Side chains at the interface between a nanobody and a DUF721 protein

The surface covered by the binder was largely helical, with aromatic and aliphatic side chains lying among polar and acidic ones, and a short stretch of loop alongside. It belonged to a DUF721 domain-containing protein from a Saprospiraceae bacterium.

Target sequence: MKKNNEQKLNEILAEFKNQKQLKSNLIKKDIMQAWENIFGDFIKSYTLELRYIDNTVIVKLNSSSLKKELMMNRQKILDQLRQRLPELKIHDIEIR

Starting nanobody sequence: QVQLVESGGGLVQAGGSLRLSCAASGITVSSYHMGWYRQAPGKERELVAGIVAGDGSTYYADSVKGRFTISRDNAKNTVYLQMNSLKPEDTAVYYCAAHRVSQMFQYYWGQGTQVTVSS

In silico complex, binder last:
Amino acid sequence: MKKNNEQKLNEILAEFKNQKQLKSNLIKKDIMQAWENIFGDFIKSYTLELRYIDNTVIVKLNSSSLKKELMMNRQKILDQLRQRLPELKIHDIEIR
Amino acid sequence: QVQLVESGGGLVQAGGSLRLSCAASGITVSSYHMGWYRQAPGKERELVAGIVAGDGSTYYADSVKGRFTISRDNAKNTVYLQMNSLKPEDTAVYYCAAHRVSQMFQYYWGQGTQVTVSS
């Protein structure tokens, strides 16, 4: 059986998307590991979501007190993330 | 000087209850993130319950949800862990810990109290 050119192109595009998704997931995992190394299990347990978009780490938490405290320490956290993950060139962190 | 002293551990039959206490000095428990951790022989320490400074938001590990309740009494400067429906799997040394974001991974720890659940 012979695939037409459109079917081959669609398969190549699907594989490219899968590789990009795998790379994105590995980056998130590395950032979550760094997050845990900085703060331990307590803060990790309150972290709902972590995303990395446009060289910005976006962290979502389920406590307003934790959000405020993290924001007050934003530069220290950013420095620690950069030290642990220099390859990512993290520019900023957002606490939501 | 910060000191956390756990008490209330002991031997209890499966299905029983215990209440652990963590009396704090040198800090105000409402100003620190307080957690109960446990470590069974040959296993890594795990967070079982937490309570956030200020707003008091609680966390429970899946293995203890519905059975354990964390609370704090600001007047007594003490954190509690009410443990109900105890199982042999809950057997461990239980530690109280205190921490703030500004201290990052630097925690204050108690010396621990043993909980043993017999079948």
């Amino acid at each position: 059986m012979k695939k037409n050119n459109e079917q081959k192109l669609n398969e190549i595009l699907a594989e490219f998307k899968n590789q990009k998704q795998l790379k994105s997931n590995l980056i998130k995992k590395d950032i979550m590991q760094a997050w845990e190394n900085i703060f331990g299990d307590f803060i990790k347990s309150y972290t709902l979501e972590l995303r990395y978009i446009d060289n910005t780490v976006i962290v979502k938490l389920n406590s307003s007190s934790l959000k405020k405290e993290l924001m007050m320490n934003r530069q220290k956290i950013l420095d620690q993330l950069r030290q642990r993950l220099p390859e990512l060139k993290i520019h900023d962190i957002e606490i939501r | 000087q910060v000191q956390l002293v756990e008490s209330g551990g002991g031997l209890v039959q499966a299905g029983g209850s215990l209440r652990l206490s963590c009396a704090a000095s040198g800090i105000t428990v409402s100003s620190y993130h307080m957690g109960w951790y446990r470590q069974a022989p040959g296993k890594e320490r795990e967070l079982v319950a937490g309570i956030v400074a200020g707003d008091g938001s609680t966390y429970y590990a899946d293995s203890v949800k519905g059975r354990f309740t964390i609370s704090r009494d600001n007047a007594k400067n003490t954190v509690y862990l009410q443990m109900n429906s105890l199982k042999p799997e809950d057997t461990a040394v239980y530690y109280c810990a205190a921490h703030r974001v500004s201290q990052m991974f630097q925690y204050y720890w108690g010396q621990g109290t043993q909980v043993t659940v017999s079948s």

Residues are numbered sequentially along each chain, without antibody-specific numbering. All structures and outcomes here reflect a computer model's view of the interface, and none was measured in a laboratory. Each step made one or two replacements in the running best, which was initially the starting nanobody.

Step 1. Relative to the running best, aspartate in place of His33 (CDR1) and isoleucine in place of Tyr107 (CDR3) made the nanobody a far poorer predicted binder. His33 had rested against target Phe42 and Leu66 and hydrogen-bonded to Glu69, while Tyr107 had bonded to the target backbone at Phe39. The variant could not be placed reliably, so its contacts were unknown. Aspartate might repel Glu69, and isoleucine has no hydrogen-bonding side chain, but neither replacement could be blamed individually. Both were discarded.

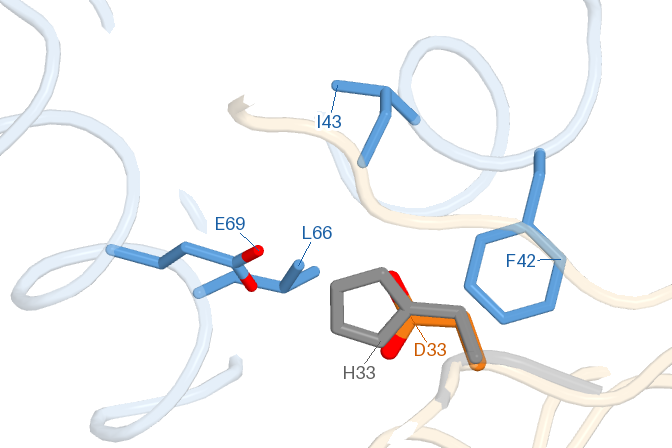
Aspartate in place of His33, laid onto the earlier pose near target Phe42, Leu66 and Glu69, with the old side chain gray, the new one orange and target residues blue. The close-ups each come from a single predicted structure, whose polar contacts are dashed; a bond that most other predictions lack is treated as absent in the text.

Step 2. With asparagine in place of Gly54 and serine in place of Thr58, both in CDR2, the binder was expected to bind less avidly than the running best. Before and after, these positions only grazed target Ser65 and Tyr46, respectively. Binder Asp55 lost a backbone hydrogen bond to Ser65. Removing glycine may have constrained the loop, but the two effects were not separated, and neither replacement was kept.

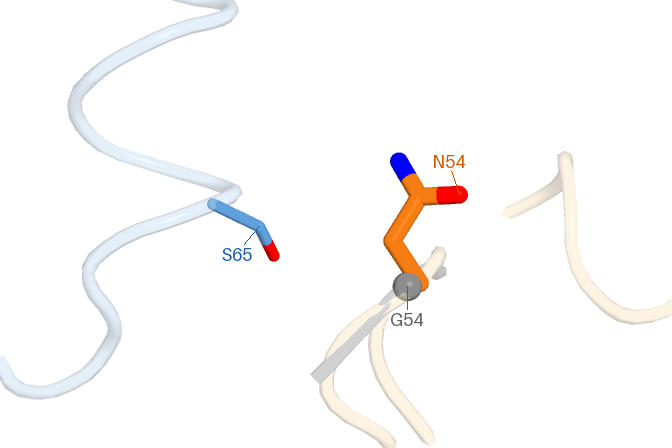
Asparagine in place of Gly54, beside target Ser65.

Step 3. The next variant had threonine in place of Val101 in CDR3, and its predicted affinity decreased. Valine had nestled among target Phe39, Glu69, Leu70 and Asn73. Threonine added a hydrogen bond to Glu69 but gave up the packing against Asn73, and binder Phe105 lost its backbone bond to target Ile38. A hydroxyl probably suited this partly hydrophobic site less than a methyl did. Valine stayed.

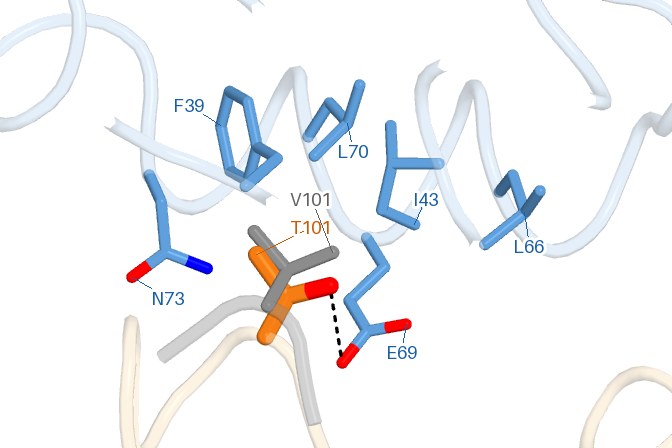
Threonine in place of Val101, among target Phe39, Glu69, Leu70 and Asn73.

Step 4. Glycine in place of Ser57 in CDR2 made an equivalent binder in the prediction. The hydrogen bond from this position to target Tyr46 used the binder's backbone and survived, suggesting that the serine side chain had contributed little. Binder Asp55 lost several contacts with target Ser65 at no evident cost. The running best was unchanged.

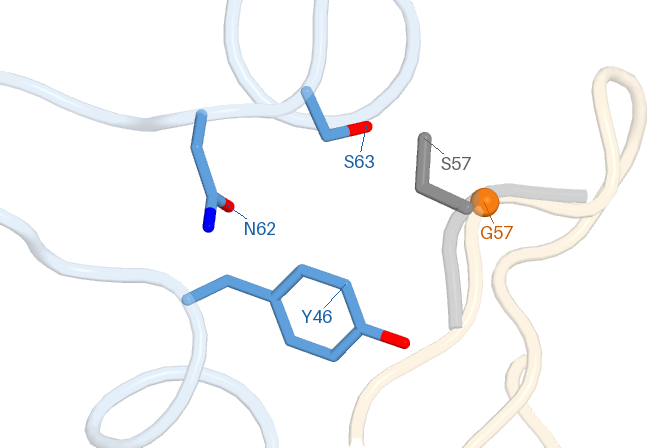
Glycine in place of Ser57, near target Tyr46, Asn62 and Ser63.

Step 5. The binder with phenylalanine in place of His99 in CDR3 was expected to bind about as avidly as the running best. Histidine had touched target Phe42 and Ile43, whereas phenylalanine reached only Ile43. Nearby, binder Tyr107 gained contact with target Phe39. A more hydrophobic ring thus brought no net benefit, and it was not adopted.

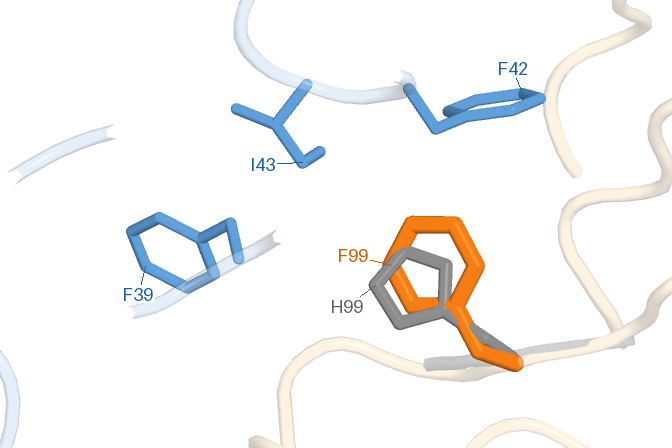
Phenylalanine in place of His99, near target Phe39, Phe42 and Ile43.

Step 6. With valine in place of Thr58 in CDR2, predicted affinity roughly matched the running best. The two side chains have similar shapes, and each made only glancing contact with target Tyr46, so the hydroxyl seemed to matter little. Threonine was retained.

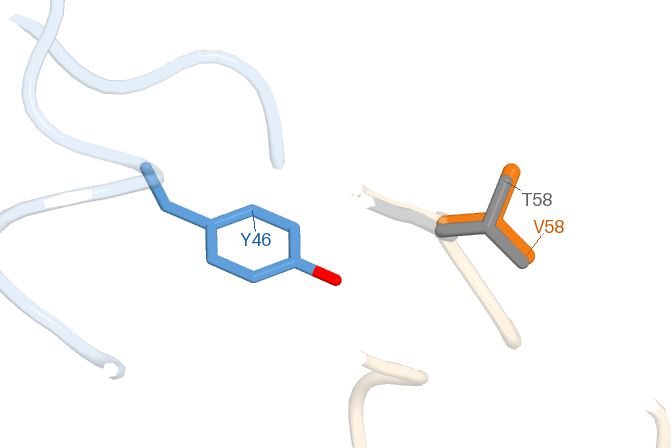
Valine in place of Thr58, beside target Tyr46.

Step 7. Relative to the running best, valine in place of Ser57 made the nanobody a better predicted binder. Valine preserved the backbone hydrogen bond to target Tyr46 and added packing against Tyr46 and Ser63. Its branched, nonpolar side chain probably covered surface that serine and glycine had both left open. This variant became the running best.

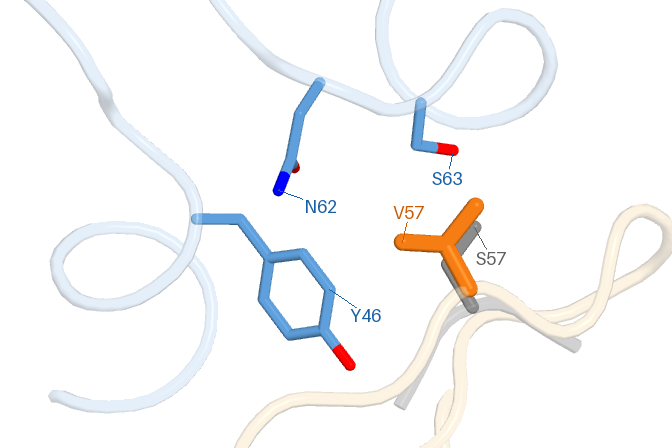
Valine in place of Ser57, near target Tyr46, Asn62 and Ser63.

Step 8. The binder with histidine in place of Val101 was expected to bind far less avidly than the running best. Histidine still met target Phe39, Glu69 and Leu70, reached Ile43, and exchanged packing on Asn73 for a backbone hydrogen bond. However, binder His99 lost target Ile43, Met104 lost Ile38, and Ser102 lost a backbone bond to Lys76. The larger, polar ring apparently disturbed the seating of CDR3, and it was dropped.

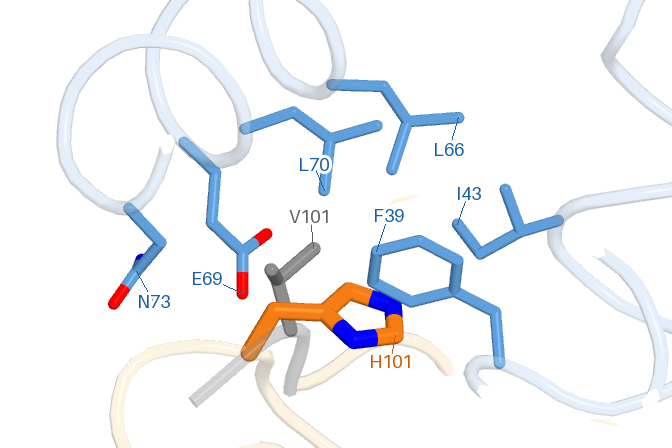
Histidine in place of Val101, among target Phe39, Ile43, Glu69, Leu70 and Asn73.

Step 9. With glycine in place of Val52 in CDR2, predicted affinity fell sharply. Valine had lain against target Phe42, Tyr46, Ser63 and Leu66. Glycine offered only a backbone hydrogen bond to Tyr46, and binder Asp55 lost its backbone bond to target Ser65. Removing the side chain probably left a hollow in a largely hydrophobic cluster, so valine remained.

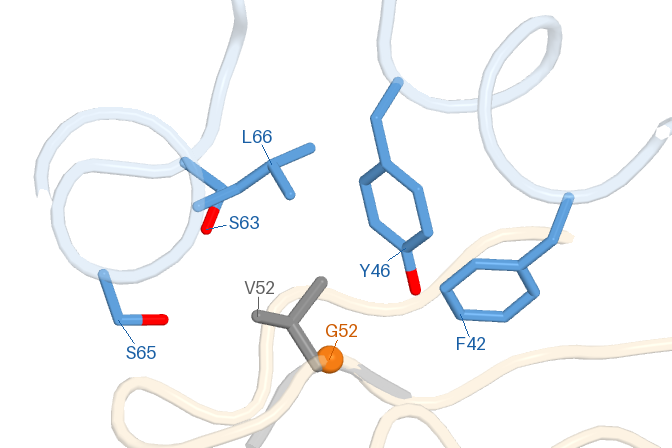
Glycine in place of Val52, near target Phe42, Tyr46, Ser63 and Leu66.

Step 10. Glutamine in place of Val52, together with proline in place of Val57, made a much poorer binder in the model. Glutamine kept contact with target Tyr46 and hydrogen-bonded to Asn62 and Ser63, but no longer touched Phe42 or Leu66. Proline, which has no backbone NH, lay against Asn62 and Ser63 and lost both the bond and the packing to Tyr46. Binder Gly50 also lost its bond to that tyrosine. The new polar contacts apparently did not compensate, though each replacement's share was unknown. Both were discarded.

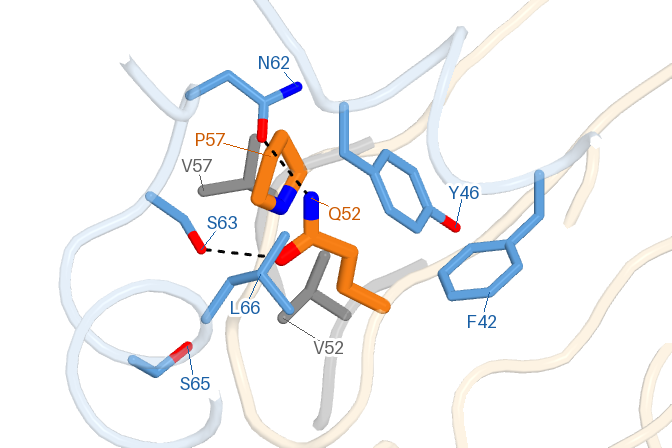
Glutamine in place of Val52 and proline in place of Val57, near target Phe42, Tyr46, Asn62, Ser63 and Leu66.

Step 11. The binder with isoleucine in place of Met34 in CDR1 was expected to bind about as avidly as the running best. Either residue merely brushed target Phe42, so this hydrophobic exchange left the interface essentially as it was. Methionine stayed.

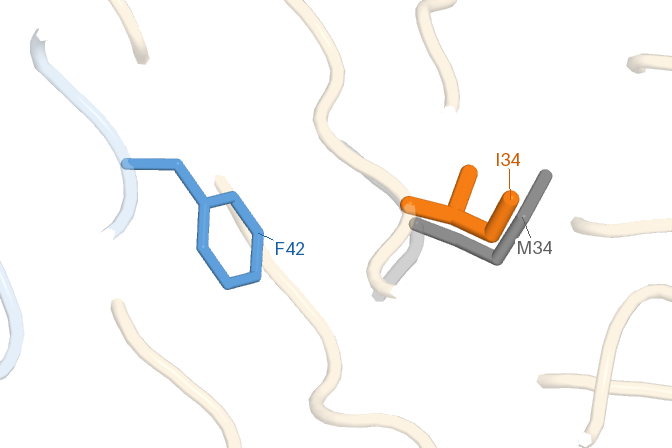
Isoleucine in place of Met34, near target Phe42.

Step 12. With asparagine in place of His33, predicted affinity increased relative to the running best. Asparagine kept the packing against target Phe42 and the hydrogen bond to Glu69, but lost Leu66, and binder Met104 lost contact with target Ile38. The contacts alone did not explain the gain, although a small, neutral amide might fit more comfortably beside the glutamate. Asparagine was carried forward with Val57.

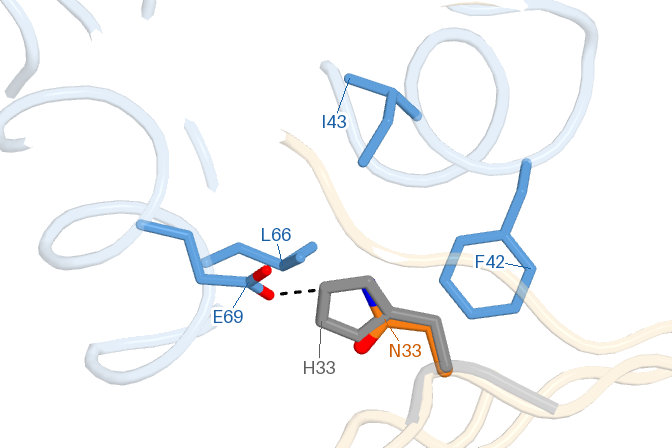
Asparagine in place of His33, near target Phe42, Leu66 and Glu69.

Step 13. Proline in place of Gly50 in CDR2 made the nanobody a poorer predicted binder. It retained the backbone hydrogen bond to target Tyr46 and added packing against Phe42 and Tyr46. Despite this and some gains elsewhere, binder Leu47 in the framework lost target Phe42, and binder Ile51 lost its backbone bond to Tyr46. The added bulk may have crowded the two aromatic rings. Glycine was retained.

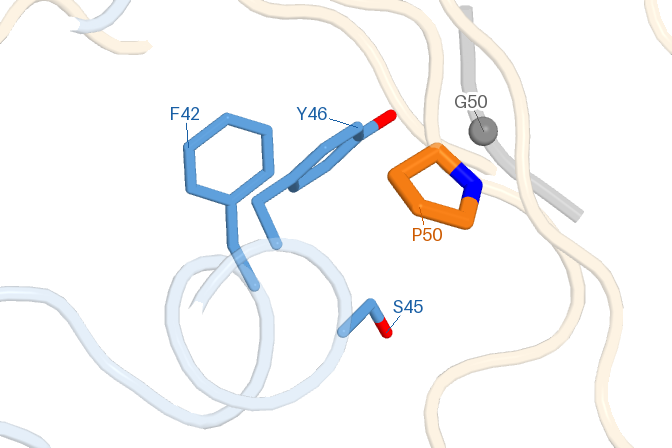
Proline in place of Gly50, near target Phe42, Ser45 and Tyr46.

Step 14. With alanine in place of Ser102 and lysine in place of Phe105, both in CDR3, the binder was expected to bind about as avidly as the running best. Serine had only skimmed target Asn73 and Lys76, whereas alanine made a backbone hydrogen bond to Lys76. Lysine kept the backbone bond to target Ile38 and added packing against Phe39. Even with a new salt bridge between binder Arg100 and target Glu69, the pair brought no net gain and was not kept.

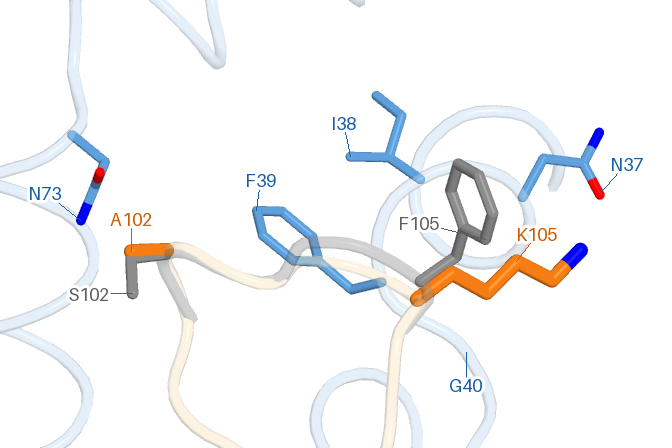
Alanine in place of Ser102 and lysine in place of Phe105, near target Ile38, Phe39 and Asn73.

Step 15. With lysine in place of Phe105 as the only replacement, predicted affinity roughly matched the running best. The bond to target Ile38 again survived, as it joined backbone to backbone, and lysine again lay against Phe39. An aromatic ring therefore seemed unnecessary here. The running best stood.

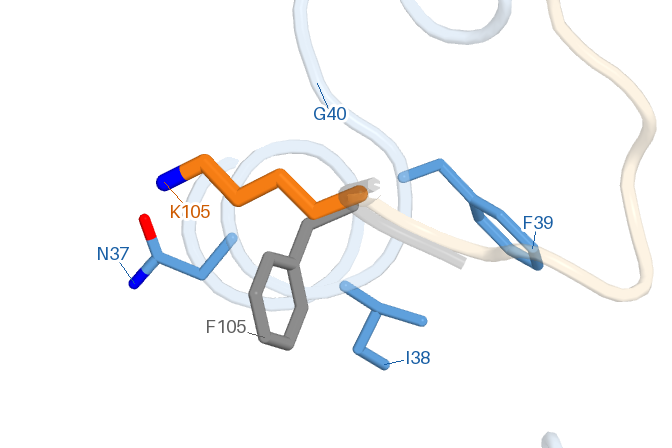
Lysine in place of Phe105, near target Ile38, Phe39 and Gly40.

Step 16. Methionine in place of His99, combined with lysine in place of Phe105, made a better binder in the prediction. Histidine by then touched only target Ile43, while methionine reached both Phe42 and Ile43, and lysine behaved as before. Binder Met104 gained target Ile38 and Gln80, and Tyr107 gained Phe39, though Val52 lost Phe42. Since lysine alone had been neutral, methionine probably made the difference, at least in its company, perhaps because a flexible nonpolar chain fitted where rigid rings did less well. Both replacements entered the running best.

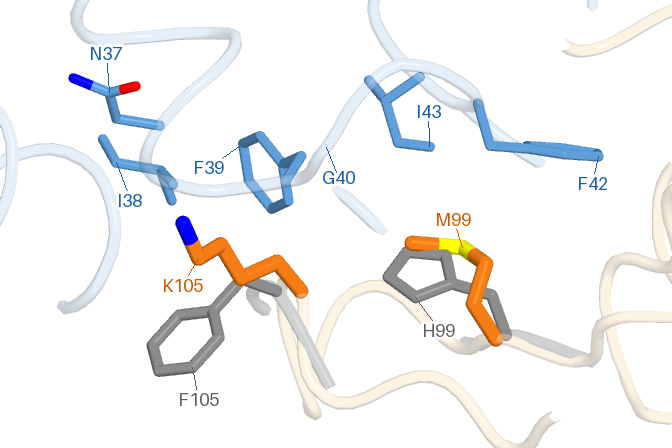
Methionine in place of His99 and lysine in place of Phe105, near target Ile38, Phe39, Phe42 and Ile43.

Step 17. The binder with methionine in place of Gly50 was expected to bind less avidly than the running best. Like proline, methionine kept the backbone bond to target Tyr46 and pressed against Phe42 and Tyr46, while binder Leu47 and Ile51 lost the same contacts as before. Binder Met99 also lost target Ile43. Crowding again seemed likely, and the replacement was dropped.

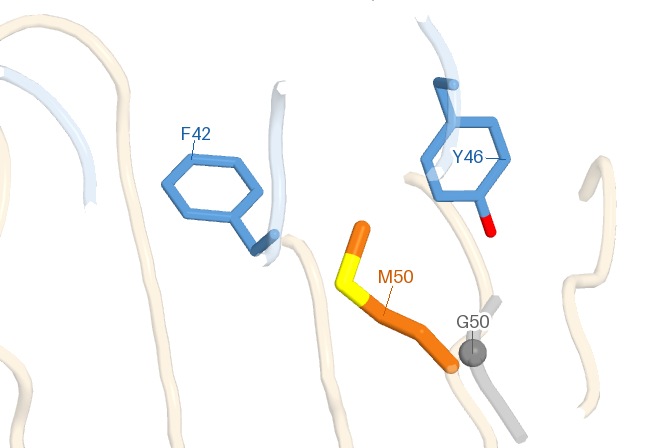
Methionine in place of Gly50, beside target Phe42 and Tyr46.

Step 18. With aspartate in place of Gly50, predicted affinity decreased greatly. Aspartate kept the backbone bond to target Tyr46 and added packing and a side-chain hydrogen bond there. Yet binder Leu47 again lost target Phe42, Ile51 lost its bond to Tyr46, and Val52 lost Leu66. A charge confined beside aromatic rings probably compounded the cost of bulk. Glycine stayed.

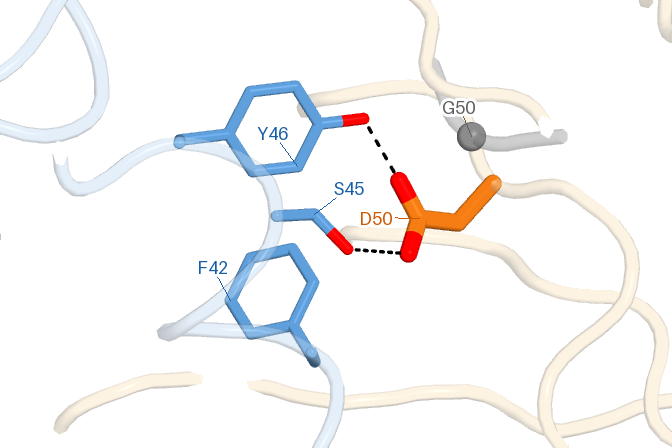
Aspartate in place of Gly50, near target Phe42, Ser45 and Tyr46.

The best design overall came from step 16 and carried Asn33, Val57, Met99 and Lys105. It was predicted to bind far better than the starting nanobody, with a confidently modelled interface.

Final sequence: QVQLVESGGGLVQAGGSLRLSCAASGITVSSYNMGWYRQAPGKERELVAGIVAGDGVTYYADSVKGRFTISRDNAKNTVYLQMNSLKPEDTAVYYCAAMRVSQMKQYYWGQGTQVTVSS

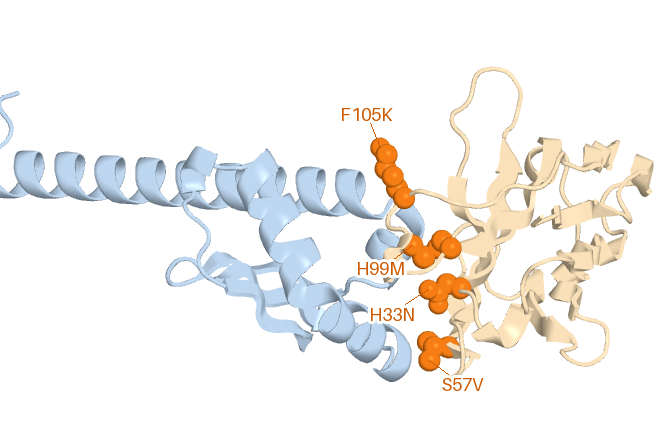
The whole final complex, with the target pale blue, the binder pale orange and side chains that differ from the start as orange spheres.

The predictions favored close, nonpolar cover of the target's hydrophobic residues. On the binder, that meant compact valines at position 52 against Tyr46 and Leu66, at 57 against Tyr46 and Ser63, and at 101 against Phe39 and Leu70, with flexible methionine at 99 against Phe42 and Ile43. They also favored neutral asparagine at 33 as a partner for target Glu69, and glycine at 50, where every side chain tried displaced neighboring contacts.

Binder Asp55 bonded to the target around Ser63 and Ser65, while Tyr59, Met104 and Tyr107 completed the modelled interface, although none was varied alone. Positions 34, 58 and 105 tolerated the single replacements tried. The predictions argued against bulk or charge at 50, removing the side chain at 52, and polar or larger residues at 101, even when these supplied an extra hydrogen bond.